Student: The target is an AcrR family transcriptional regulator from Nocardioides.

Target sequence: MSRTAGRPRRAGISRAVLDAAVELVARDGYRATSLDDIARASGVAKTTVYRRWESKGALVAAALLDRLGDLPGVTGESDLRATVAWLAGAASRPDVHALLLGVLAETTDSELRSELRAQVRAPFVAALAQGWGVDPASAATAFDLVVGTLLFRSAGSEPVEPRLVTDLTDLVVGYLVDQRRGT

Starting minibinder: MSEKEEAILKFALKAYRTAQVKAFLGGNGDEIEDAVDEFWDALDAGDEEKAKELKEKIEELIR

A model of the two together, with the target as the first chain:
């Protein structure tokens, strides 16, 4: 039935916390930013934040996903082209770029790494494996080729040219087609 | 915190995480998130019957 007036208030709380996380981590880095800092900056009570995110790592992973937006898809060549282009475009945005750098510097933190694996890598790899009919290891290789290449460029502040997006997509599609049916 | 309170918190946190991942993959993450928010509201109001109904709804949405 129709939405109640309370729903927009809850969505606003999540928005405020996620926006604060992006700002602080992009500016100060993951390690220098505490969950309490984020709650304070957001104006949301600490207890409300802890009810929604288990840890700083969980919150920062959620903030990254929020800024990335909806995945275009990974089933078939057309979806994968759209997704590679989308990731390249997202990584070029200043807020996402700064957040990625703040996160990348701290991937040795086991909590952050575990959350990125659970919330980003694992679901993406599962979607690739299912969508292309390949084993999980092949799907993981495809994920790592795409994301690893784009992260390397972002970390070095290297531009991602349209040719790279095309070449990377073609390489990954060719690989996945070859892995389909156990070839 | 009590074992019951810890179990409730773990359930809610898992549901929010599932909602986040589903939204990323283009799914129904908003519906799950709203249901968990309502679940907390029911618990805060002491409405145990509504909280139980919402828990079952959340479990079905996640399935």

Tutor: All structures and binding effects here are a model's predictions, not measurements.

Student: Is Leu13Phe + Gln20Ser + Glu38Met in the binder likely to hurt the interaction?

Tutor: No, it is predicted to help, and this becomes the current lead. Leu13 lies against target Arg52, Trp53 and Glu54; the larger Phe ring also reaches Arg51. Ser20 only grazes target Ala62 and Leu65, where Gln packed, and position 38 makes no lasting contact either way. The ring may be what helps, but the mutations arrive together.

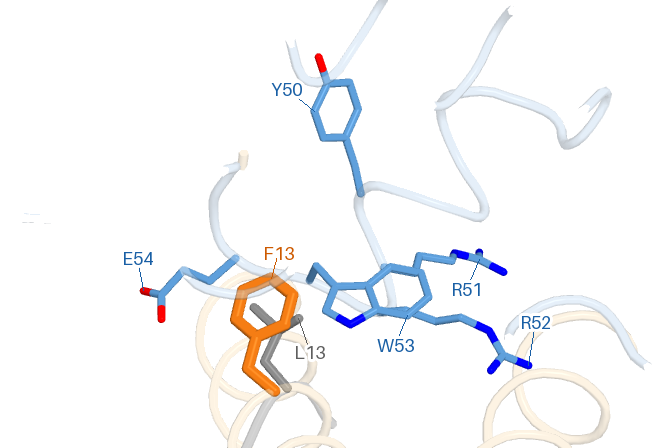
Leu13Phe by target Arg51 to Glu54, with the old side chain gray, the new one orange and target residues blue. Each close-up shows one of several predicted models, with close polar atoms joined by dashes; some don't hold up in repeat predictions, and the text doesn't count them.

Student: Which way does affinity move with Phe24Ala + Leu25Trp?

Tutor: Upward, in the prediction, and the lead takes both. Ala24 gives up most of Phe's contacts but keeps target Leu65 and a backbone hydrogen bond to target Leu71. Leu25 rested on target Pro123, whereas Trp spreads across Leu71, Gly73, Val74, Phe124 and Ala127. Its broad ring seems to take over covering this nonpolar patch.

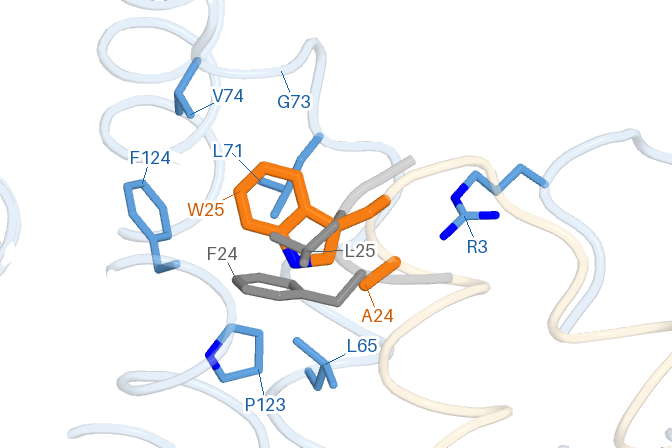
Phe24Ala + Leu25Trp with target Leu65, Leu71, Val74 and Phe124.

Student: Is Ala12Arg + Ala24Val a weaker or stronger partner?

Tutor: Much weaker, the model suggests. Ala12 hardly reaches target Arg51; Arg packs against it and hydrogen-bonds to its backbone, while binder Leu9 and Phe13 lose it. Val24 adds packing on target Leu71. Displaced neighbors or an extra positive charge beside Arg51 could outweigh those gains.

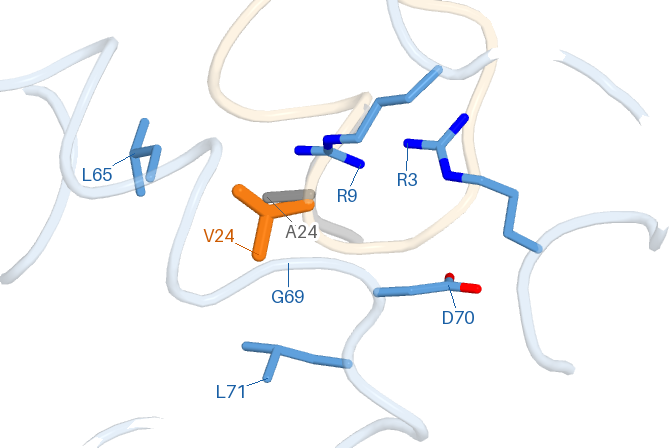
Ala24Val near target Leu65, Asp70 and Leu71.

Student: Give a verdict on Asp30Gln + Asp41Glu: tighter, looser or the same?

Tutor: About the same, as computed, so the lead stays. Gln30 trades salt bridges with target Arg7 and Arg9 for a hydrogen bond to the target's Ala11 backbone. Glu41 lacks Asp's on-and-off bridge to target Arg10. These charge pairs appear dispensable.

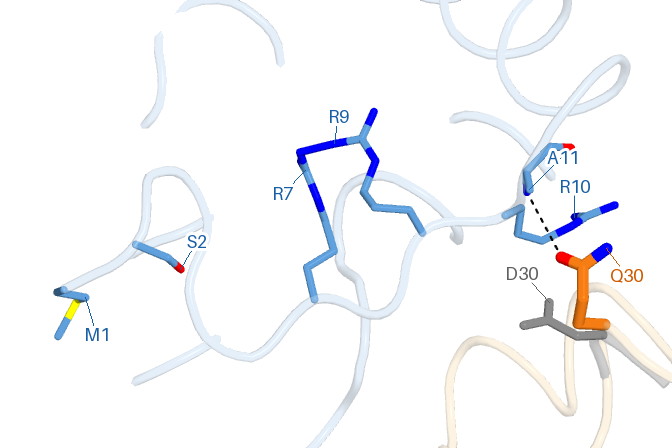
Asp30Gln beside target Arg7, Arg9 and Ala11.

Student: Does Phe13Glu + Arg17Phe improve recognition?

Tutor: No, predicted recognition worsens sharply. Glu13 loses the ring's packing on target Arg51 through Trp53 and sits near negatively charged Glu54. Phe17 lies against target Ala118 and Gln119 but cannot replace Arg's salt bridges to Glu54 and Glu115. Both changes seem ill suited to these acids.

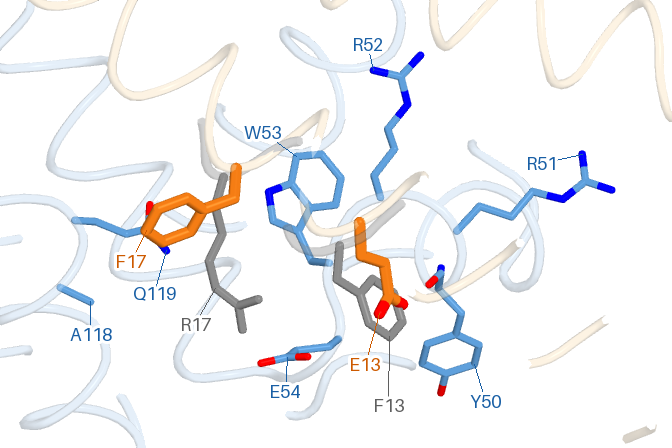
Phe13Glu + Arg17Phe with target Arg51 to Glu54, Ala118 and Gln119.

Student: Would Tyr16Arg + Ala23Asp + Ala24Asp harm the interaction?

Tutor: Yes, severely, by prediction. The model cannot place this binder reliably, so its contacts are unknown. Tyr16 lay against target Arg52, Ala24 against Leu65, and Ala23 had no regular partner. An Arg facing another Arg, or an acid against a leucine, could each be costly.

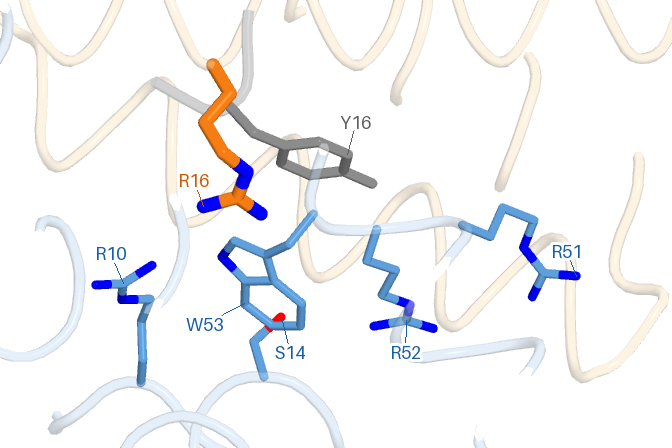
Tyr16Arg near target Ser14, Arg52 and Trp53.

Student: Where does Tyr16Met + Trp40Tyr take affinity?

Tutor: Up, according to the model, and both join the lead. Flexible Met16 keeps Tyr's contact with target Arg52 and adds Trp53. On the second helix, Tyr40 packs on target Arg51 as Trp did, adds Arg52 and hydrogen-bonds to the Arg51 backbone. Binder Ser20 also gains a hydrogen bond to target Gln119. The pair probably fits this surface more closely.

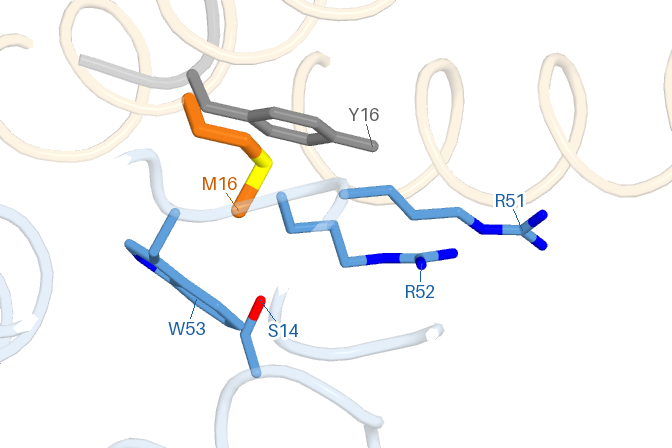
Tyr16Met against target Arg52 and Trp53.

Student: Does Asp30Ser + Asp44Ser make a weaker or stronger partner?

Tutor: Apparently neither, in the prediction, and the lead is unchanged. Asp30 only brushes target Arg9 in this lead; Ser hydrogen-bonds to the target backbone at Pro8 and Arg9. Ser44 loses the salt bridge to target Arg51. The effects may cancel, or both may be minor.

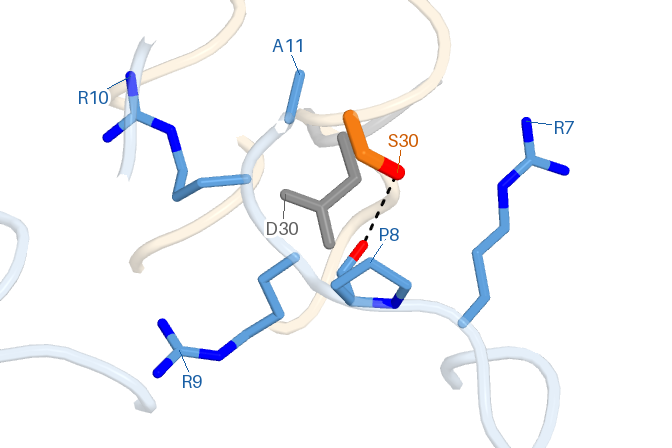
Asp30Ser along target Pro8, Arg9 and Arg10.

Student: Tighter, looser or the same with Ala12Asp + Arg17Tyr?

Tutor: Far looser, as modelled, with no trustworthy placement. Ala12 just skimmed target Arg51 and Arg52, so an acid might seem welcome there. But Tyr17 cannot form Arg's salt bridges to target Glu54 and Glu115, a plausible cause that isn't tested alone.

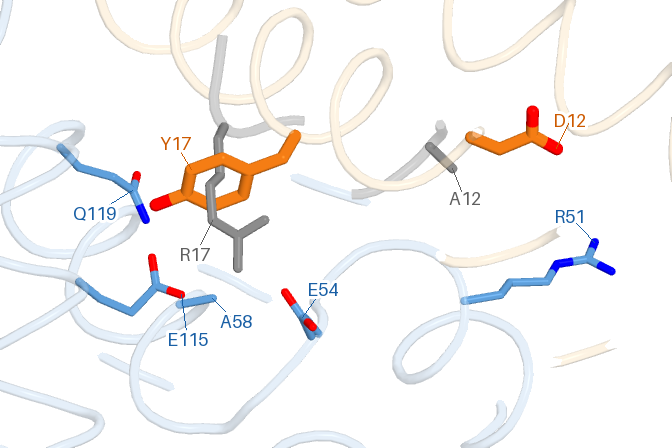
Ala12Asp + Arg17Tyr laid onto the earlier design's pose, with target Arg51, Glu54 and Glu115.

Student: Is the target recognized better with Ala24Lys + Asp30Glu?

Tutor: No, computed recognition declines. Lys24 hydrogen-bonds to the backbone of target Leu65 and Gly69, but Ala's backbone bond to Leu71 disappears, and binder Trp25 loses target Gly73. Glu30 merely grazes target Ala11 instead of Arg9. The long lysine may disturb how this loop meets the binder.

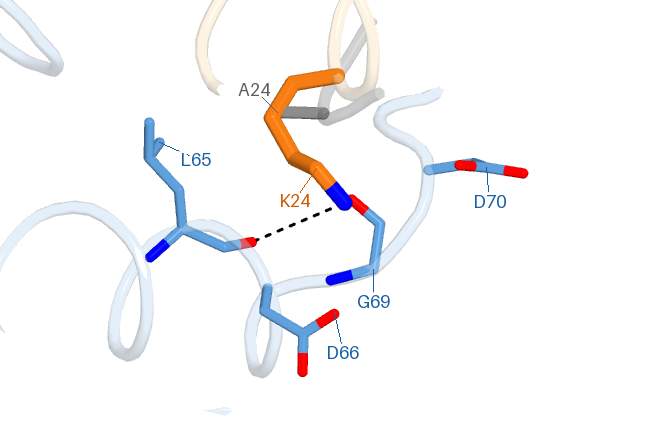
Ala24Lys by target Leu65, Gly69 and Asp70.

Student: Is Phe13Leu + Val21Ile likely to hurt?

Tutor: Yes, it is expected to. Back at Leu, position 13 loses target Arg51, while Ile21 touches target Gln119 and Pro123 just as Val did. That is consistent with the ring mattering, though Ile could contribute.

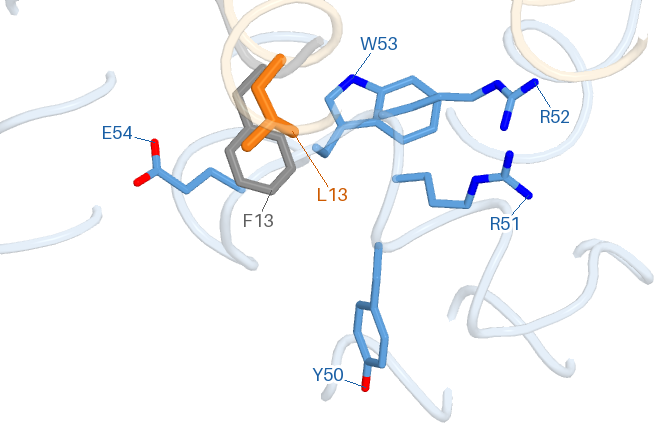
Phe13Leu beside target Arg51 to Glu54.

Student: How does affinity shift with Met16Phe + Ser20Val + Tyr40Glu?

Tutor: Steeply downward, the model predicts, and no dependable pose emerges. Val20 has no hydroxyl to bond with target Gln119, Glu40 has no ring to lay on target Arg51 and Arg52, and Phe16 is stiffer than the Met that reached target Trp53. Any of these could be responsible.

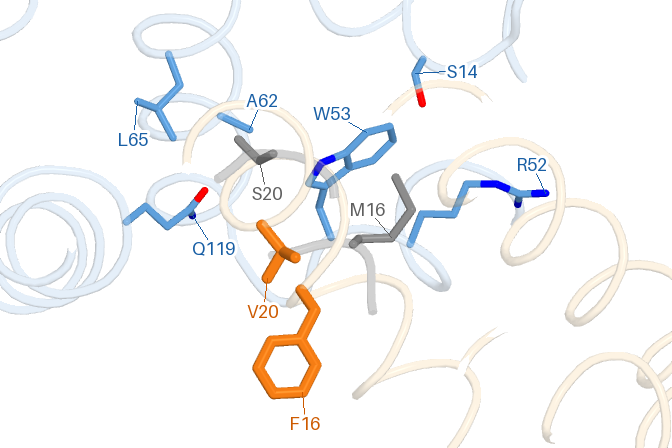
Met16Phe + Ser20Val laid onto the earlier design's pose, with target Arg52, Trp53, Ala62 and Gln119.

Student: Is Phe13Glu + Arg17Glu weaker or stronger?

Tutor: Far weaker, it appears from the prediction, and the binder's position is uncertain. The ring on target Arg51 through Glu54 is gone, and two acids now occupy positions that faced target Glu54, with Glu115 nearby. Repulsion where Arg17 offered attraction is a likely explanation.

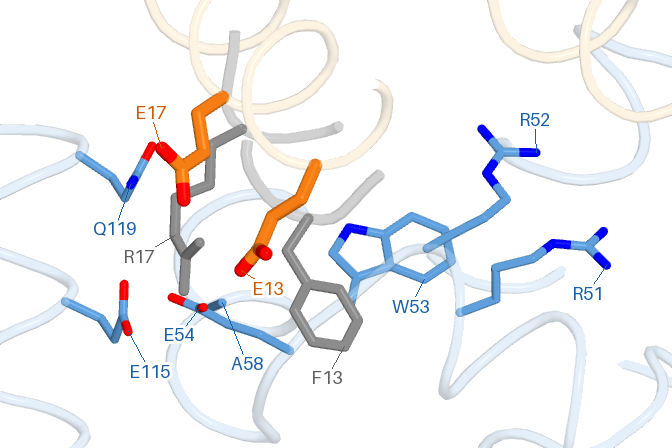
Phe13Glu + Arg17Glu near target Trp53, Glu54 and Glu115.

Student: Your verdict on Tyr40Phe + Asp44Gln?

Tutor: Looser, as computed. Phe40 still packs on target Arg51, but loses Arg52 and, lacking a hydroxyl, the backbone hydrogen bond. Gln44 drops the salt bridge to Arg51. Since Ser44 gave up that bridge without a net penalty, the hydroxyl is the likelier loss to matter.

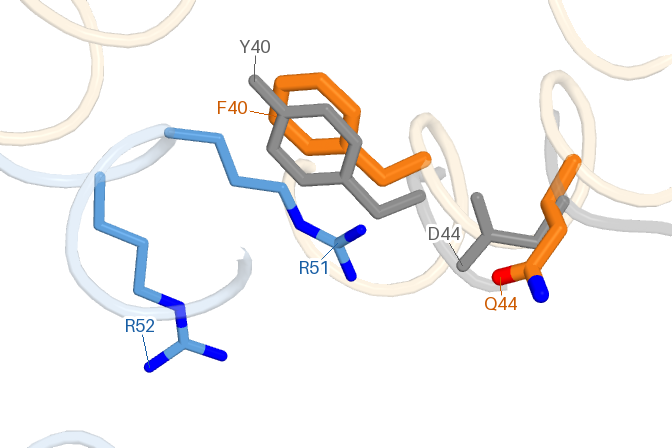
Tyr40Phe + Asp44Gln with target Arg51 and Arg52.

Student: Does recognition improve with Met16Arg + Ala23Ser?

Tutor: No, it is predicted to fall a long way. Arg16 hydrogen-bonds to target Ser14, but loses Met's contact with Trp53 and brings positive charge close to Arg52. Ser23, like Ala, scarcely meets the target. Binder Ser20 also loses target Gln119, and Trp25 loses Ala127. Repulsion would fit both Arg16 variants.

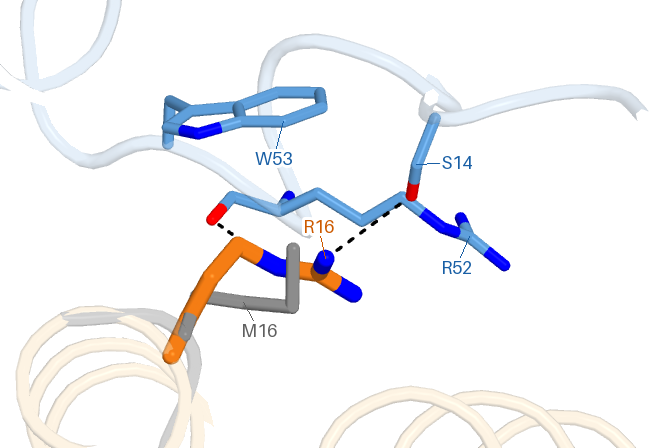
Met16Arg among target Ser14, Arg52 and Trp53.

Student: Would Leu9Arg + Ala24Phe + Trp25Leu damage the interaction?

Tutor: Yes, the model expects so. Arg9 exchanges Leu's packing on target Arg51 for a hydrogen bond to the target's Tyr50 backbone. The restored Phe24 reaches target Leu68, Trp86 and Phe124, but Leu25 retains almost none of Trp's coverage. This agrees with a preference for Ala24 with Trp25, although the mutation at 9 clouds the comparison.

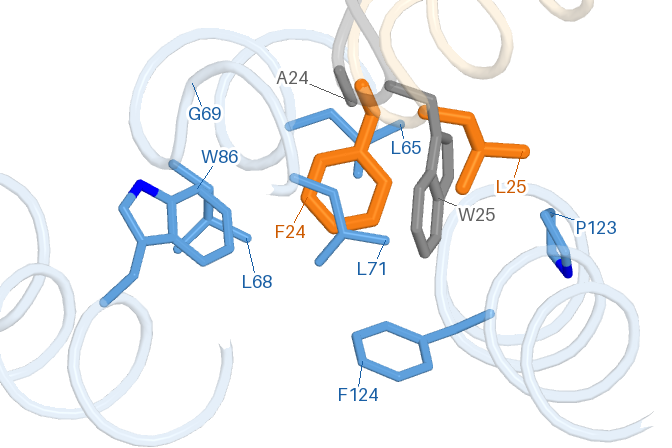
Ala24Phe + Trp25Leu with target Leu65, Leu71, Trp86 and Phe124.

Student: Which direction does affinity go with Ser20Tyr + Val21Ile + Tyr40Trp?

Tutor: Downward, by prediction. Tyr20 swaps Ser's hydrogen bond with target Gln119 for one with Ser14 and packs on Trp53, which binder Met16 loses. Ile21 adds target Leu65, while binder Trp25 loses Val74 and gains Thr83. Trp40 gives up target Arg52 and the bond to the Arg51 backbone. The added bulk seems to rearrange contacts without improving the fit.

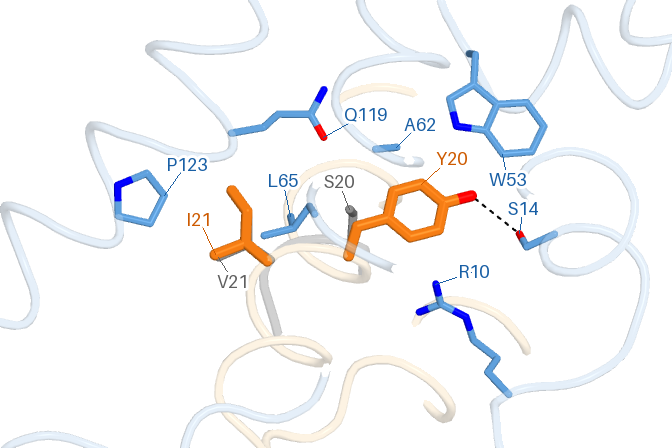
Ser20Tyr + Val21Ile with target Ser14, Trp53, Leu65 and Gln119.

Student: Which design comes out best overall?

Tutor: The lead from step seven, carrying Leu13Phe + Tyr16Met + Gln20Ser + Phe24Ala + Leu25Trp + Glu38Met + Trp40Tyr. It is predicted to bind far better than the start, with a confidently modelled interface.

Final sequence: MSEKEEAILKFAFKAMRTASVKAAWGGNGDEIEDAVDMFYDALDAGDEEKAKELKEKIEELIR

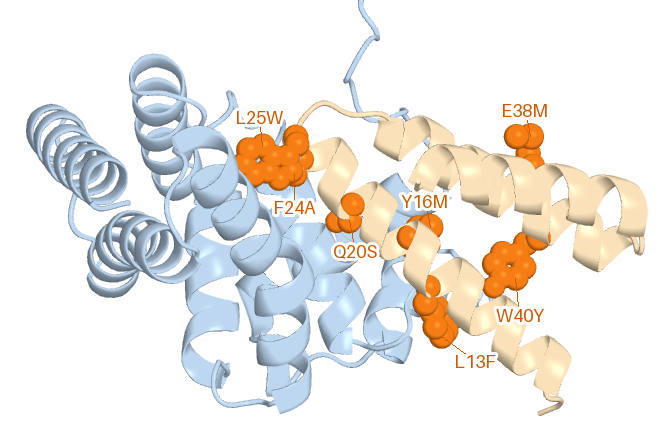
The final complex, with the target pale blue, the binder pale orange and side chains that differ from the start as orange spheres.

Student: What does this target want from a binder?

Tutor: Mutations came in groups, so individual roles are inferred. Around target Arg51 to Glu54, the predictions favor an aromatic Phe13, a flexible, uncharged Met16 and Tyr40 with its hydroxyl, alongside Leu9. They favor a positive Arg17 between target Glu54 and Glu115, and compact Ser20 and Val21 by target Gln119. At the nonpolar patch around target Leu71 and Phe124, they favor a small Ala24 beside a large Trp25. The acids at binder positions 30, 41 and 44 look replaceable.

The predictions argue against acids at 13 or 17, losing Arg17, Arg at 16, charges at 12 or 24, and extra bulk at 20 or 21. New hydrogen bonds offer little in these models when existing contacts are lost to make them.